# How a nanobody meets the Glu82 face of a Flavobacterium DUF7683 domain

The most distinctive residue of this site is a glutamate, which two positively charged side chains of the starting nanobody reach at once, in a neighbourhood rich in tyrosine. It belongs to a DUF7683 domain-containing protein from Flavobacterium; the sequence below may be one domain of it. Everything here, from the structures to the verdicts on binding, is computed, and nothing has been measured at the bench.

Target: MPYKRNNIVKIVTYIQESEYSNDLINREINCSHIPITILRTIFNNVGDDYEMFLPYEINLEKSITLNSFMNPPIMFDFSKYEYALQRYGDYEAI

Starting nanobody: QVQLVESGGGLVQAGGSLRLSCAASGIKGRIRVMGWYRQAPGKERELVAGIDVIEIYTYYADSVKGRFTISRDNAKNTVYLQMNSLKPEDTAVYYCAAIKFASASSRYWGQGTQVTVSS

Here is the predicted structure of the unmutated complex.
């Protein structure tokens, strides 16, 4: 069963850029405009994780495809950073 | 170099409690999910409880909801499973898991700790 949250009003999708040697996030890039149907195709069948709540690795091949949906394009630096696609539920403040 | 160190397993009577601990070290890059799986003899390994280390999501298998609690301390990369109201059906080897990415090659496992619940 996927995780559920009460009062989730939207799902936010971002690309997380982080350093290999520590837990530091360098930046997060919003890509919520990319439909999940496209993301499932890019990440090649996610099994029973239909909502893609698990973290997915972005390699060179996937970065090129993802960049076709980005304006401006993301400058990936795989020599310095690793990249994950992450999706989270978000609550709006009342 | 990668190490997941599990502790807290053992023999306990039905209705009893155990607390499992797991610390992960030596993993390059960011661990994103930690959790506990279990495997009874002749059965497939199943996810019992998980925690997203970035978000405060927790997951519990239906068979353990209300009895088991996963938590994480401030040191990060360390998780606990408080197991209350134990039943003989909870008897299994419990494996700590650390998940960097969803792919199988980015999941890391401990050696397992035996939990035996006697009636």
């Amino acid at each position: 069963m996927p995780y559920k949250r009460n009062n989730i009003v939207k799902i936010v999708t971002y690309i997380q850029e982080s350093e290999y040697s520590n837990d530091l996030i360098n930046r997060e890039i919003n890509c919520s405009h990319i439909p999940i149907t496209i993301l499932r195709t890019i990440f090649n069948n996610v099994g029973d994780d239909y909502e893609m709540f698990l973290p997915y690795e972005i390699n060179l091949e996937k970065s090129i495809t993802l960049n076709s949906f980005m304006n401006p394009p993301i400058m990936f630096d795989f020599s310095k950073y690793e990249y994950a696609l992450q999706r989270y539920g978000d609550y709006e403040a009342i | 170099q990668v190490q997941l160190v599990e502790s807290g397993g053992g023999l306990v009577q039905a209705g009893g409690s155990l607390r499992l601990s797991c610390a992960a070290s030596g993993i390059k890059g960011r661990i994103r999910v930690m959790g506990w799986y279990r495997q009874a003899p002749g059965k497939e390994r199943e996810l019992v409880a998980g925690i997203d280390v970035i978000e405060i999501y927790t997951y519990y298998a239906d068979s353990v909801k209300g009895r088991f609690t996963i938590s994480r301390d401030n040191a990060k990369n360390t998780v606990y499973l408080q197991m209350n109201s134990l039943k003989p059906e909870d008897t299994a080897v419990y494996y700590c898991a650390a998940i960097k990415f969803a792919s199988a090659s980015s999941r890391y496992w401990g050696q397992g700790t035996q939990v035996t619940v006697s009636s």

Residues are numbered sequentially along each chain, not by an antibody scheme. The glutamate is the target's Glu82. In the starting model, the binder's Arg32 (CDR1) and Lys100 (CDR3) both form salt bridges with it. Beside them, the binder's Phe101 rests against the target's Tyr56, Glu57 and Ala84, while Ala102 touches Leu54 and Tyr56 and pairs backbone to backbone with Pro55. CDR2 lies further along, near the target's Tyr88.

Each variant is built on the running best, which at first is the starting design. A variant expected to be a stronger binder takes over that role; any other is set aside.

## CDR2 beside Tyr88

The first variant, E55D, changes a CDR2 residue and is expected to bind about as well as the starting design, which stays the running best. Glu55 lies against the target's Tyr88; the shorter Asp55 keeps no lasting contact with the target. The charge is unchanged, and the lost contact probably contributes little.

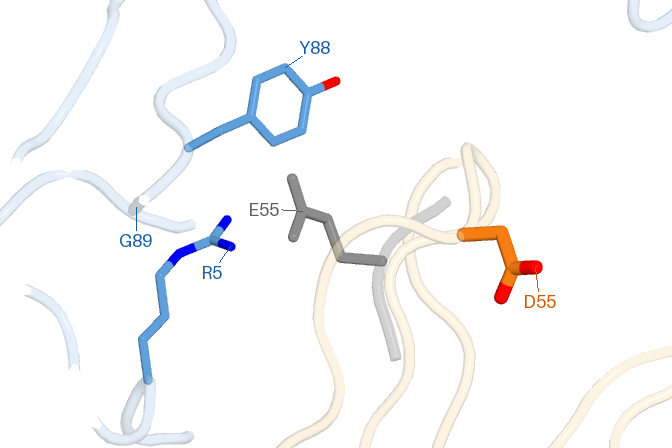
Close-up of E55D, with the old side chain in gray, the new one in orange and the target's Arg5, Tyr88 and Gly89 in blue. In every panel, a dashed line is a polar contact in that particular model; only those that persist from model to model count as bonds in the text.

## The CDR3 tip: Lys100, Phe101 and Ala102

F101E, at the tip of CDR3, is expected to be a much weaker binder, so the starting design is kept. Phe101 sits against Tyr56, Glu57 and Ala84 of the target. With Glu101 the model finds no placement it can trust, so new contacts cannot be read. A likely reason is charge: an acid here would face the target's own Glu57.

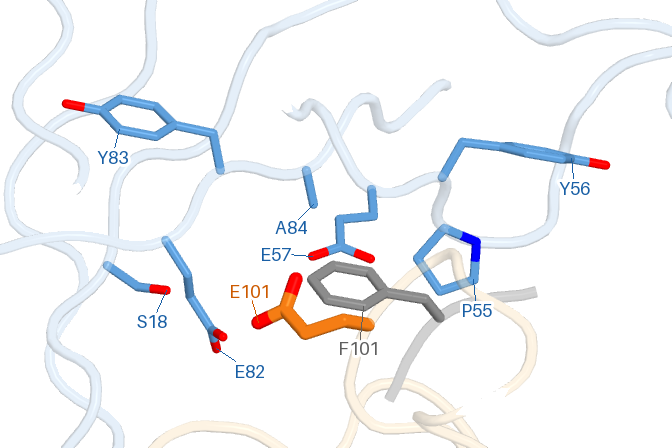
Close-up of F101E, laid onto the earlier design's pose, with the target's Tyr56, Glu57, Glu82 and Ala84 among the residues drawn.

F101R reverses that charge, and it too is expected to be a much weaker binder; the running best does not change. Arg101 might have been thought to suit the nearby acids, yet the modelled complex is again unreliable. Losing the aromatic ring against Tyr56 and Ala84 may cost more than the new charge returns.

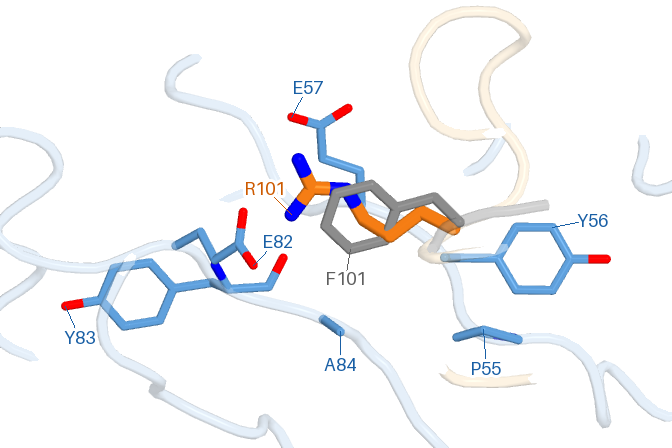
Close-up of F101R, laid onto the earlier design's pose, with the target's Tyr56, Glu57, Glu82 and Ala84 among the residues drawn.

One residue along, A102F is expected to be a weaker binder and is not carried forward. Ala102 is a small side chain touching Leu54 and Tyr56, in a stretch where the binder's backbone pairs with that of Pro55. No dependable pose emerges for Phe102, perhaps because so large a ring does not fit where a methyl group did.

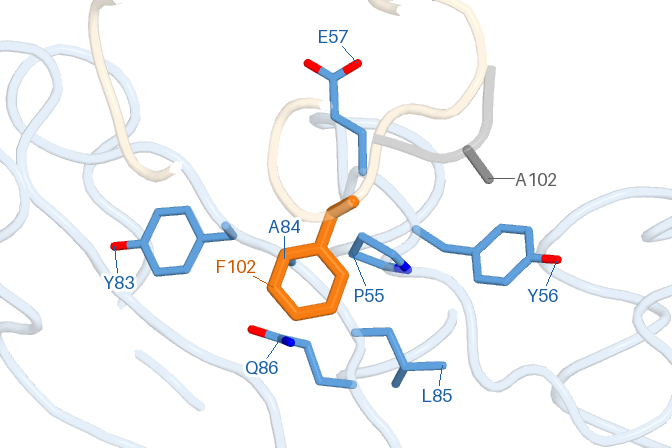
Close-up of A102F, laid onto the earlier design's pose, with the target's Pro55, Tyr56, Ala84 and Gln86 among the residues drawn.

F101L, which swaps the ring for a branched apolar chain, is expected to be a weaker binder, and the starting design remains in place. The model gives no firm position for Leu101 against Tyr56, Glu57 and Ala84. Leucine is greasy but not aromatic, which suggests that apolar character alone does not replace phenylalanine.

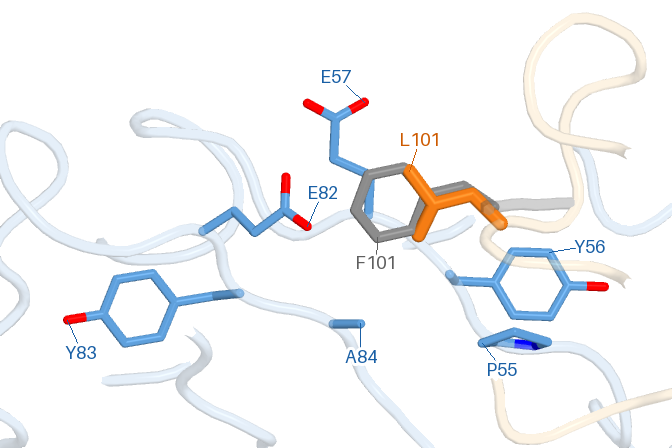
Close-up of F101L, with the target's Tyr56, Glu57, Glu82 and Ala84 among the residues drawn.

With F101M the prediction is similar: a weaker binder, not adopted. Met101 is apolar and long, but it lacks the flat ring that Phe101 sets against the same three target residues. The pose is too uncertain to show what replaces those contacts.

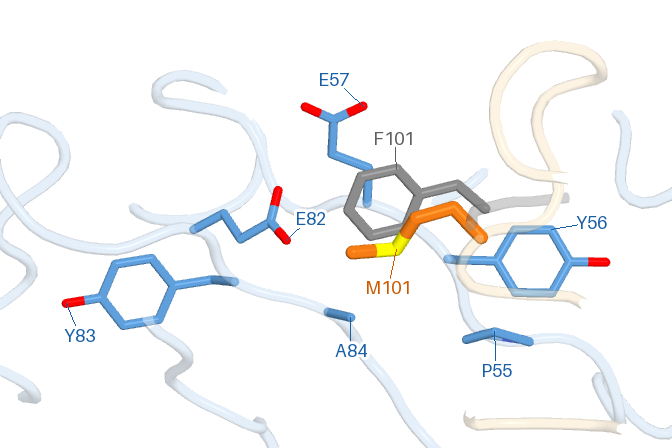
Close-up of F101M, with the target's Tyr56, Glu57, Glu82 and Ala84 among the residues drawn.

K100M moves to the neighbouring residue and is expected to be a much weaker binder, leaving the running best as it was. Lys100 forms a salt bridge with the target's Glu82. Methionine carries no charge and cannot form one, which probably accounts for much of the loss, although the modelled pose is itself in doubt.

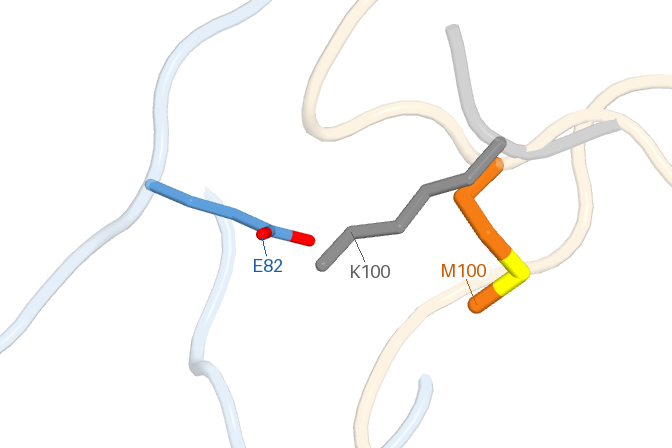
Close-up of K100M, laid onto the earlier design's pose, with the target's Glu82 drawn.

F101N returns to the phenylalanine position, where it is expected to be a much weaker binder and is dropped. Asn101 is smaller than phenylalanine, and polar. It is a poor substitute for a ring lying against Tyr56 and Ala84, and the model cannot place the complex with confidence.

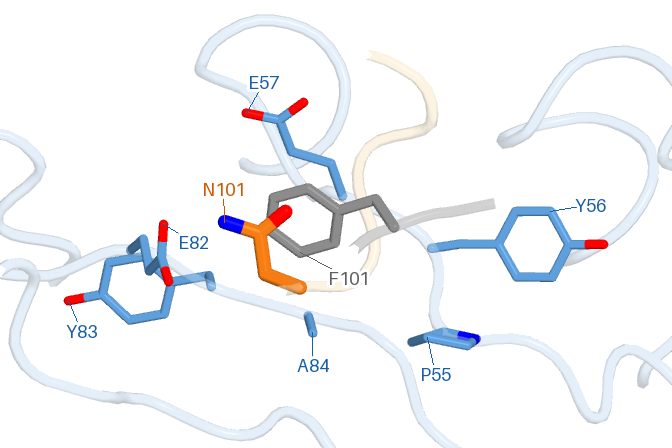
Close-up of F101N, laid onto the earlier design's pose, with the target's Tyr56, Glu57, Glu82 and Ala84 among the residues drawn.

F101S is also expected to be a much weaker binder, and the starting design still stands. Ser101 is smaller again and polar, so it probably leaves most of the phenylalanine's surface against the target unfilled. Here too the predicted pose is unreliable.

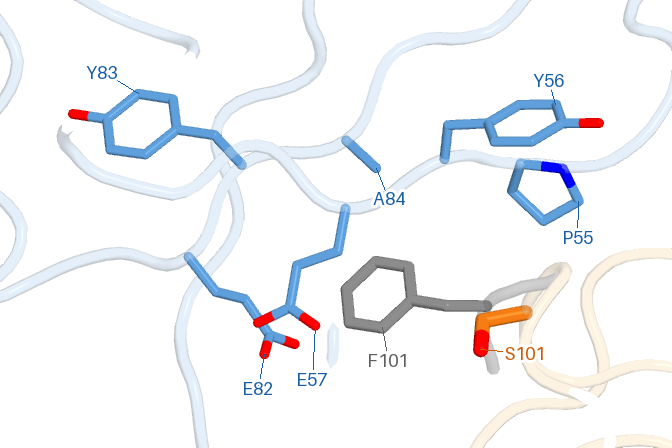
Close-up of F101S, with the target's Tyr56, Glu57, Glu82 and Ala84 among the residues drawn.

K100R exchanges one positively charged side chain for another, and it is expected to be a much stronger binder; it becomes the running best. Arg100 keeps the salt bridge with Glu82. The whole pose shifts, however, and Phe101 gives up its contact with Tyr56. The listed contacts do not explain so large a gain; the new placement may matter more than any single interaction.

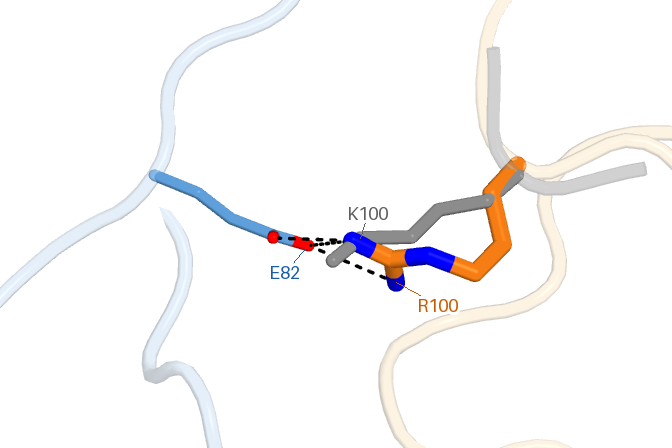
Close-up of K100R, with the target's Glu82 drawn.

## CDR2 position 52, facing Tyr88

D52A is expected to be a stronger binder than the K100R design, and it is carried forward. In the shifted pose Asp52 has no lasting contact with the target, whereas Ala52 rests against Tyr88. A small apolar side chain plausibly suits that aromatic neighbour better than a charged one does.

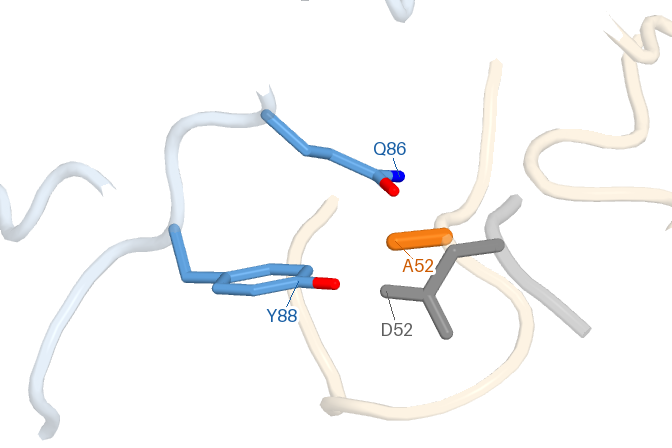
Close-up of D52A, with the target's Gln86 and Tyr88 drawn.

## CDR3 against Leu54, Tyr56 and Glu57

A102V is expected to bind about as well as the running best, which is retained. Val102 keeps everything Ala102 had: contact with Leu54 and Tyr56, and the backbone pairing with Pro55. Evidently this spot has room for a little more bulk, but filling it brings no predicted benefit.

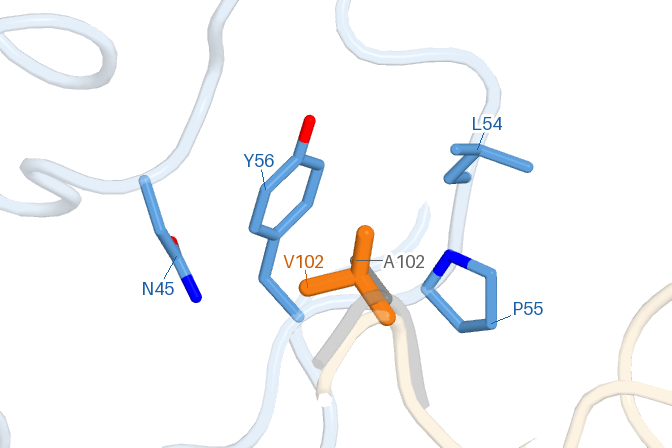
Close-up of A102V, with the target's Asn45, Leu54, Pro55 and Tyr56 drawn.

F101K is expected to be a much weaker binder and goes no further. In the current pose Phe101 lies against Glu57, Glu82 and Ala84. Lysine could in principle attract the two acids, yet the model reaches no convincing pose, and the lost aromatic surface is again the likeliest cost.

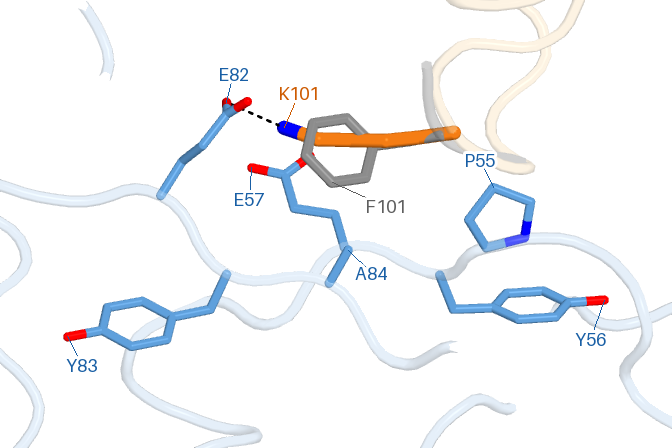
Close-up of F101K, with the target's Tyr56, Glu57, Glu82 and Ala84 among the residues drawn.

## The far end of CDR2: Tyr57 and Thr58

T58H is expected to be neither stronger nor weaker to any meaningful degree, so the running best holds. Thr58 only grazes the target's Phe53 and Tyr91, and His58 grazes Phe53 alone. Nearby, the binder's Tyr57 loses its contact with Arg87. A residue this lightly engaged probably has little influence either way.

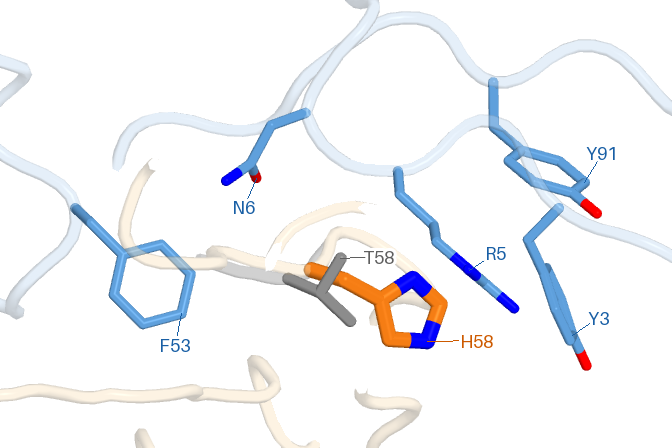
Close-up of T58H, with the target's Tyr3, Arg5, Asn6, Phe53 and Tyr91 drawn.

Y57F, which removes only a hydroxyl group, is likewise expected to match the running best, and is not adopted. Phe57 still lies against Ile8, Ile11, Phe53, Tyr88 and Gly89 of the target, losing just Arg87. The aromatic ring appears to supply most of what this position offers.

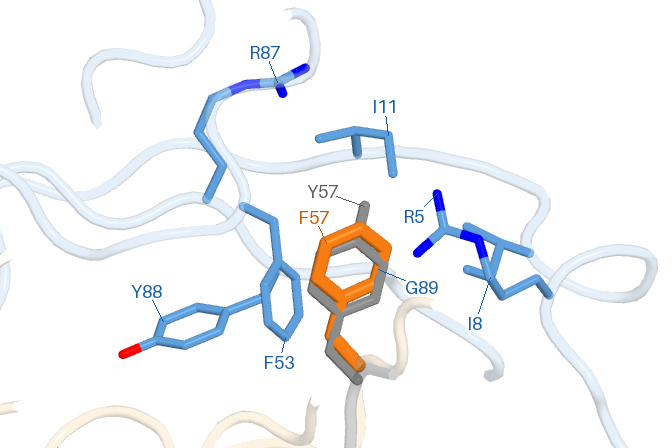
Close-up of Y57F, with the target's Ile11, Phe53, Arg87 and Tyr88 among the residues drawn.

## Phe101 between Asp23 and Glu82

F101R, now tried on the improved background, is expected to be a much weaker binder, and the running best stays. This time the contacts can be read. Arg101 forms salt bridges with the target's Asp23 and Glu82 and touches Pro55, Glu57 and Ala84, while the binder's Ile99 gains Leu54. In exchange, Arg32 loses its salt bridge with Glu82 and its contact with Ala84, and Arg30 loses Ile25. The new arginine seems to compete with Arg32 for the same acid instead of adding to it.

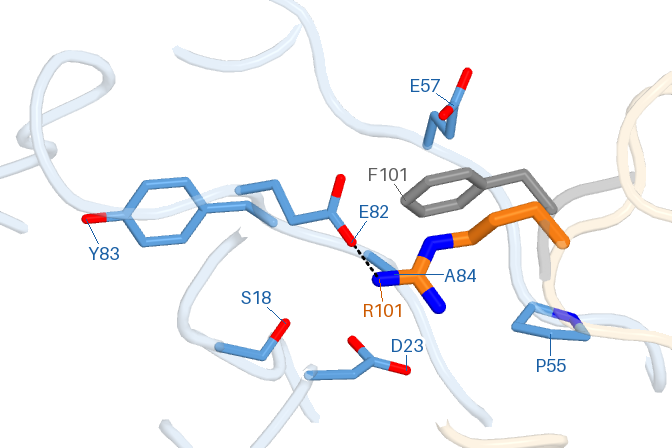
Close-up of F101R on the later background, with the target's Asp23, Glu57, Glu82 and Ala84 among the residues drawn.

## The middle of CDR2: Ala52 to Thr58

I56V is expected to perform on a par with the running best, which is left unchanged. The backbone of Ile56 hydrogen-bonds to the target's Tyr91; in the variant, Val56 makes only slight contact with it. The side chains are much alike, and the weakened backbone contact does not register in the prediction.

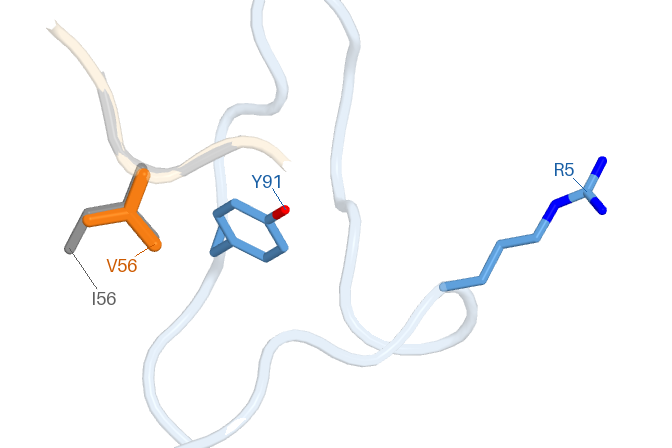
Close-up of I56V, with the target's Arg5 and Tyr91 drawn.

T58L also leaves predicted binding about level, and the running best is kept. Leu58 lightly touches Pro2 and Phe53, where Thr58 lightly touches Phe53 and Tyr91. A larger apolar side chain finds no firm hold here, in keeping with a position at the fringe of the interface.

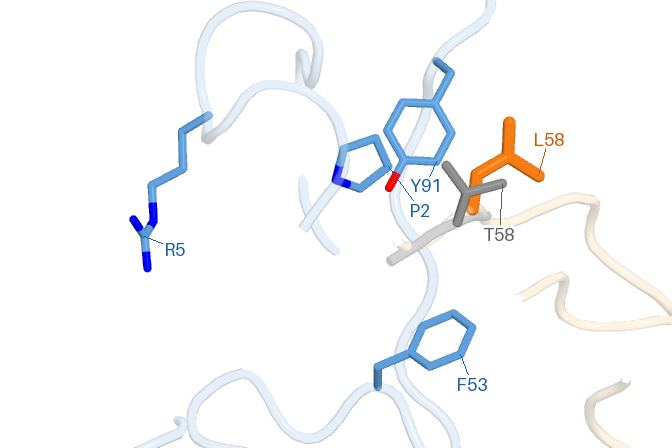
Close-up of T58L, with the target's Pro2, Arg5, Phe53 and Tyr91 drawn.

A52V is expected to be a stronger binder and becomes the running best. Ala52 touches only Tyr88, while the bulkier Val52 reaches Gln86 as well. Other changes accompany it: Arg30 gains a hydrogen bond to Gln16 and a backbone pairing with Asn22, and Ile54 meets Glu28, while Val33 loses Phe53 and Tyr57 loses Arg87. The added apolar surface is a plausible cause, but its share cannot be separated from these shifts.

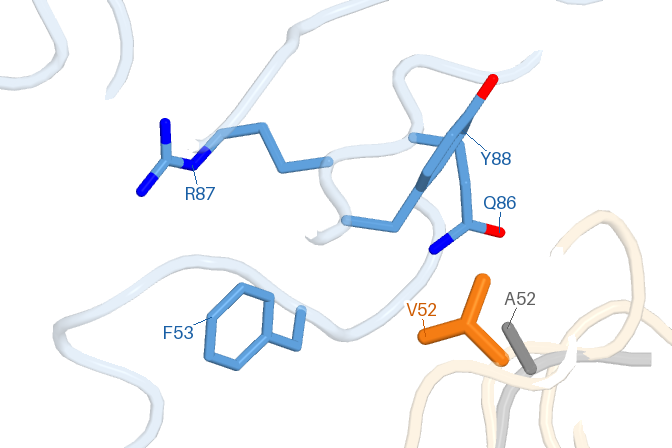
Close-up of A52V, with the target's Phe53, Gln86, Arg87 and Tyr88 drawn.

## The assembled interface

The overall best is therefore the starting nanobody with D52V + K100R, position 52 having passed through alanine. It is expected to be a much stronger binder than the start, and its modelled interface is confident. Arg32 and Arg100 both form salt bridges with Glu82, Arg30 forms one with Asp23, and Phe101 lies against Glu57, Glu82 and Ala84.

Final design: QVQLVESGGGLVQAGGSLRLSCAASGIKGRIRVMGWYRQAPGKERELVAGIVVIEIYTYYADSVKGRFTISRDNAKNTVYLQMNSLKPEDTAVYYCAAIRFASASSRYWGQGTQVTVSS

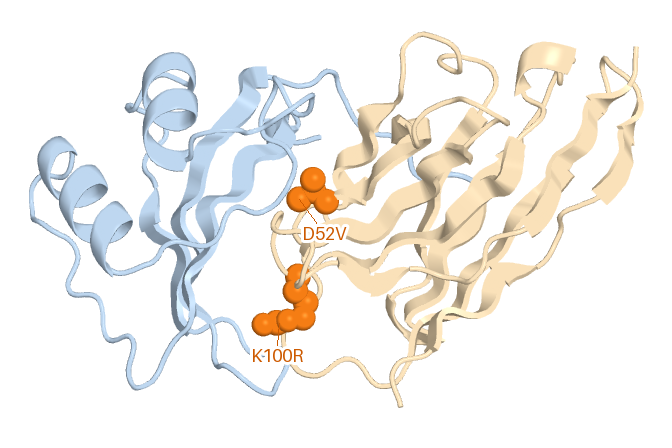
The whole final complex, with the target in pale blue, the binder in pale orange and the side chains that differ from the start as orange spheres.

## What this target wants from a binder

The predictions favor a positive charge at position 100, facing Glu82. Arginine is preferred to lysine, for reasons the contacts leave partly open, and uncharged methionine is strongly disfavored. At position 101 they favor phenylalanine over every replacement tried. Leucine and methionine are expected to cost less than the charged or polar residues, so apolar character helps, but the ring seems to matter too. Adding a positive charge there is best avoided, even with acids close by.

Position 102 calls for a small side chain: alanine and valine are predicted to be equivalent, while phenylalanine is disfavored, though it was tested only on the starting background. Position 52, near Tyr88 and Gln86, favors a compact apolar residue, with valine ahead of alanine and alanine ahead of aspartate.

Positions 55, 56 and 58 tolerate the substitutions tried, and position 57 accepts either tyrosine or phenylalanine, so these are less promising places to look for large gains. Arg30 and Arg32 make prominent contacts with the target's acids but were never varied. Keeping them is a sensible inference from the model, not a tested result.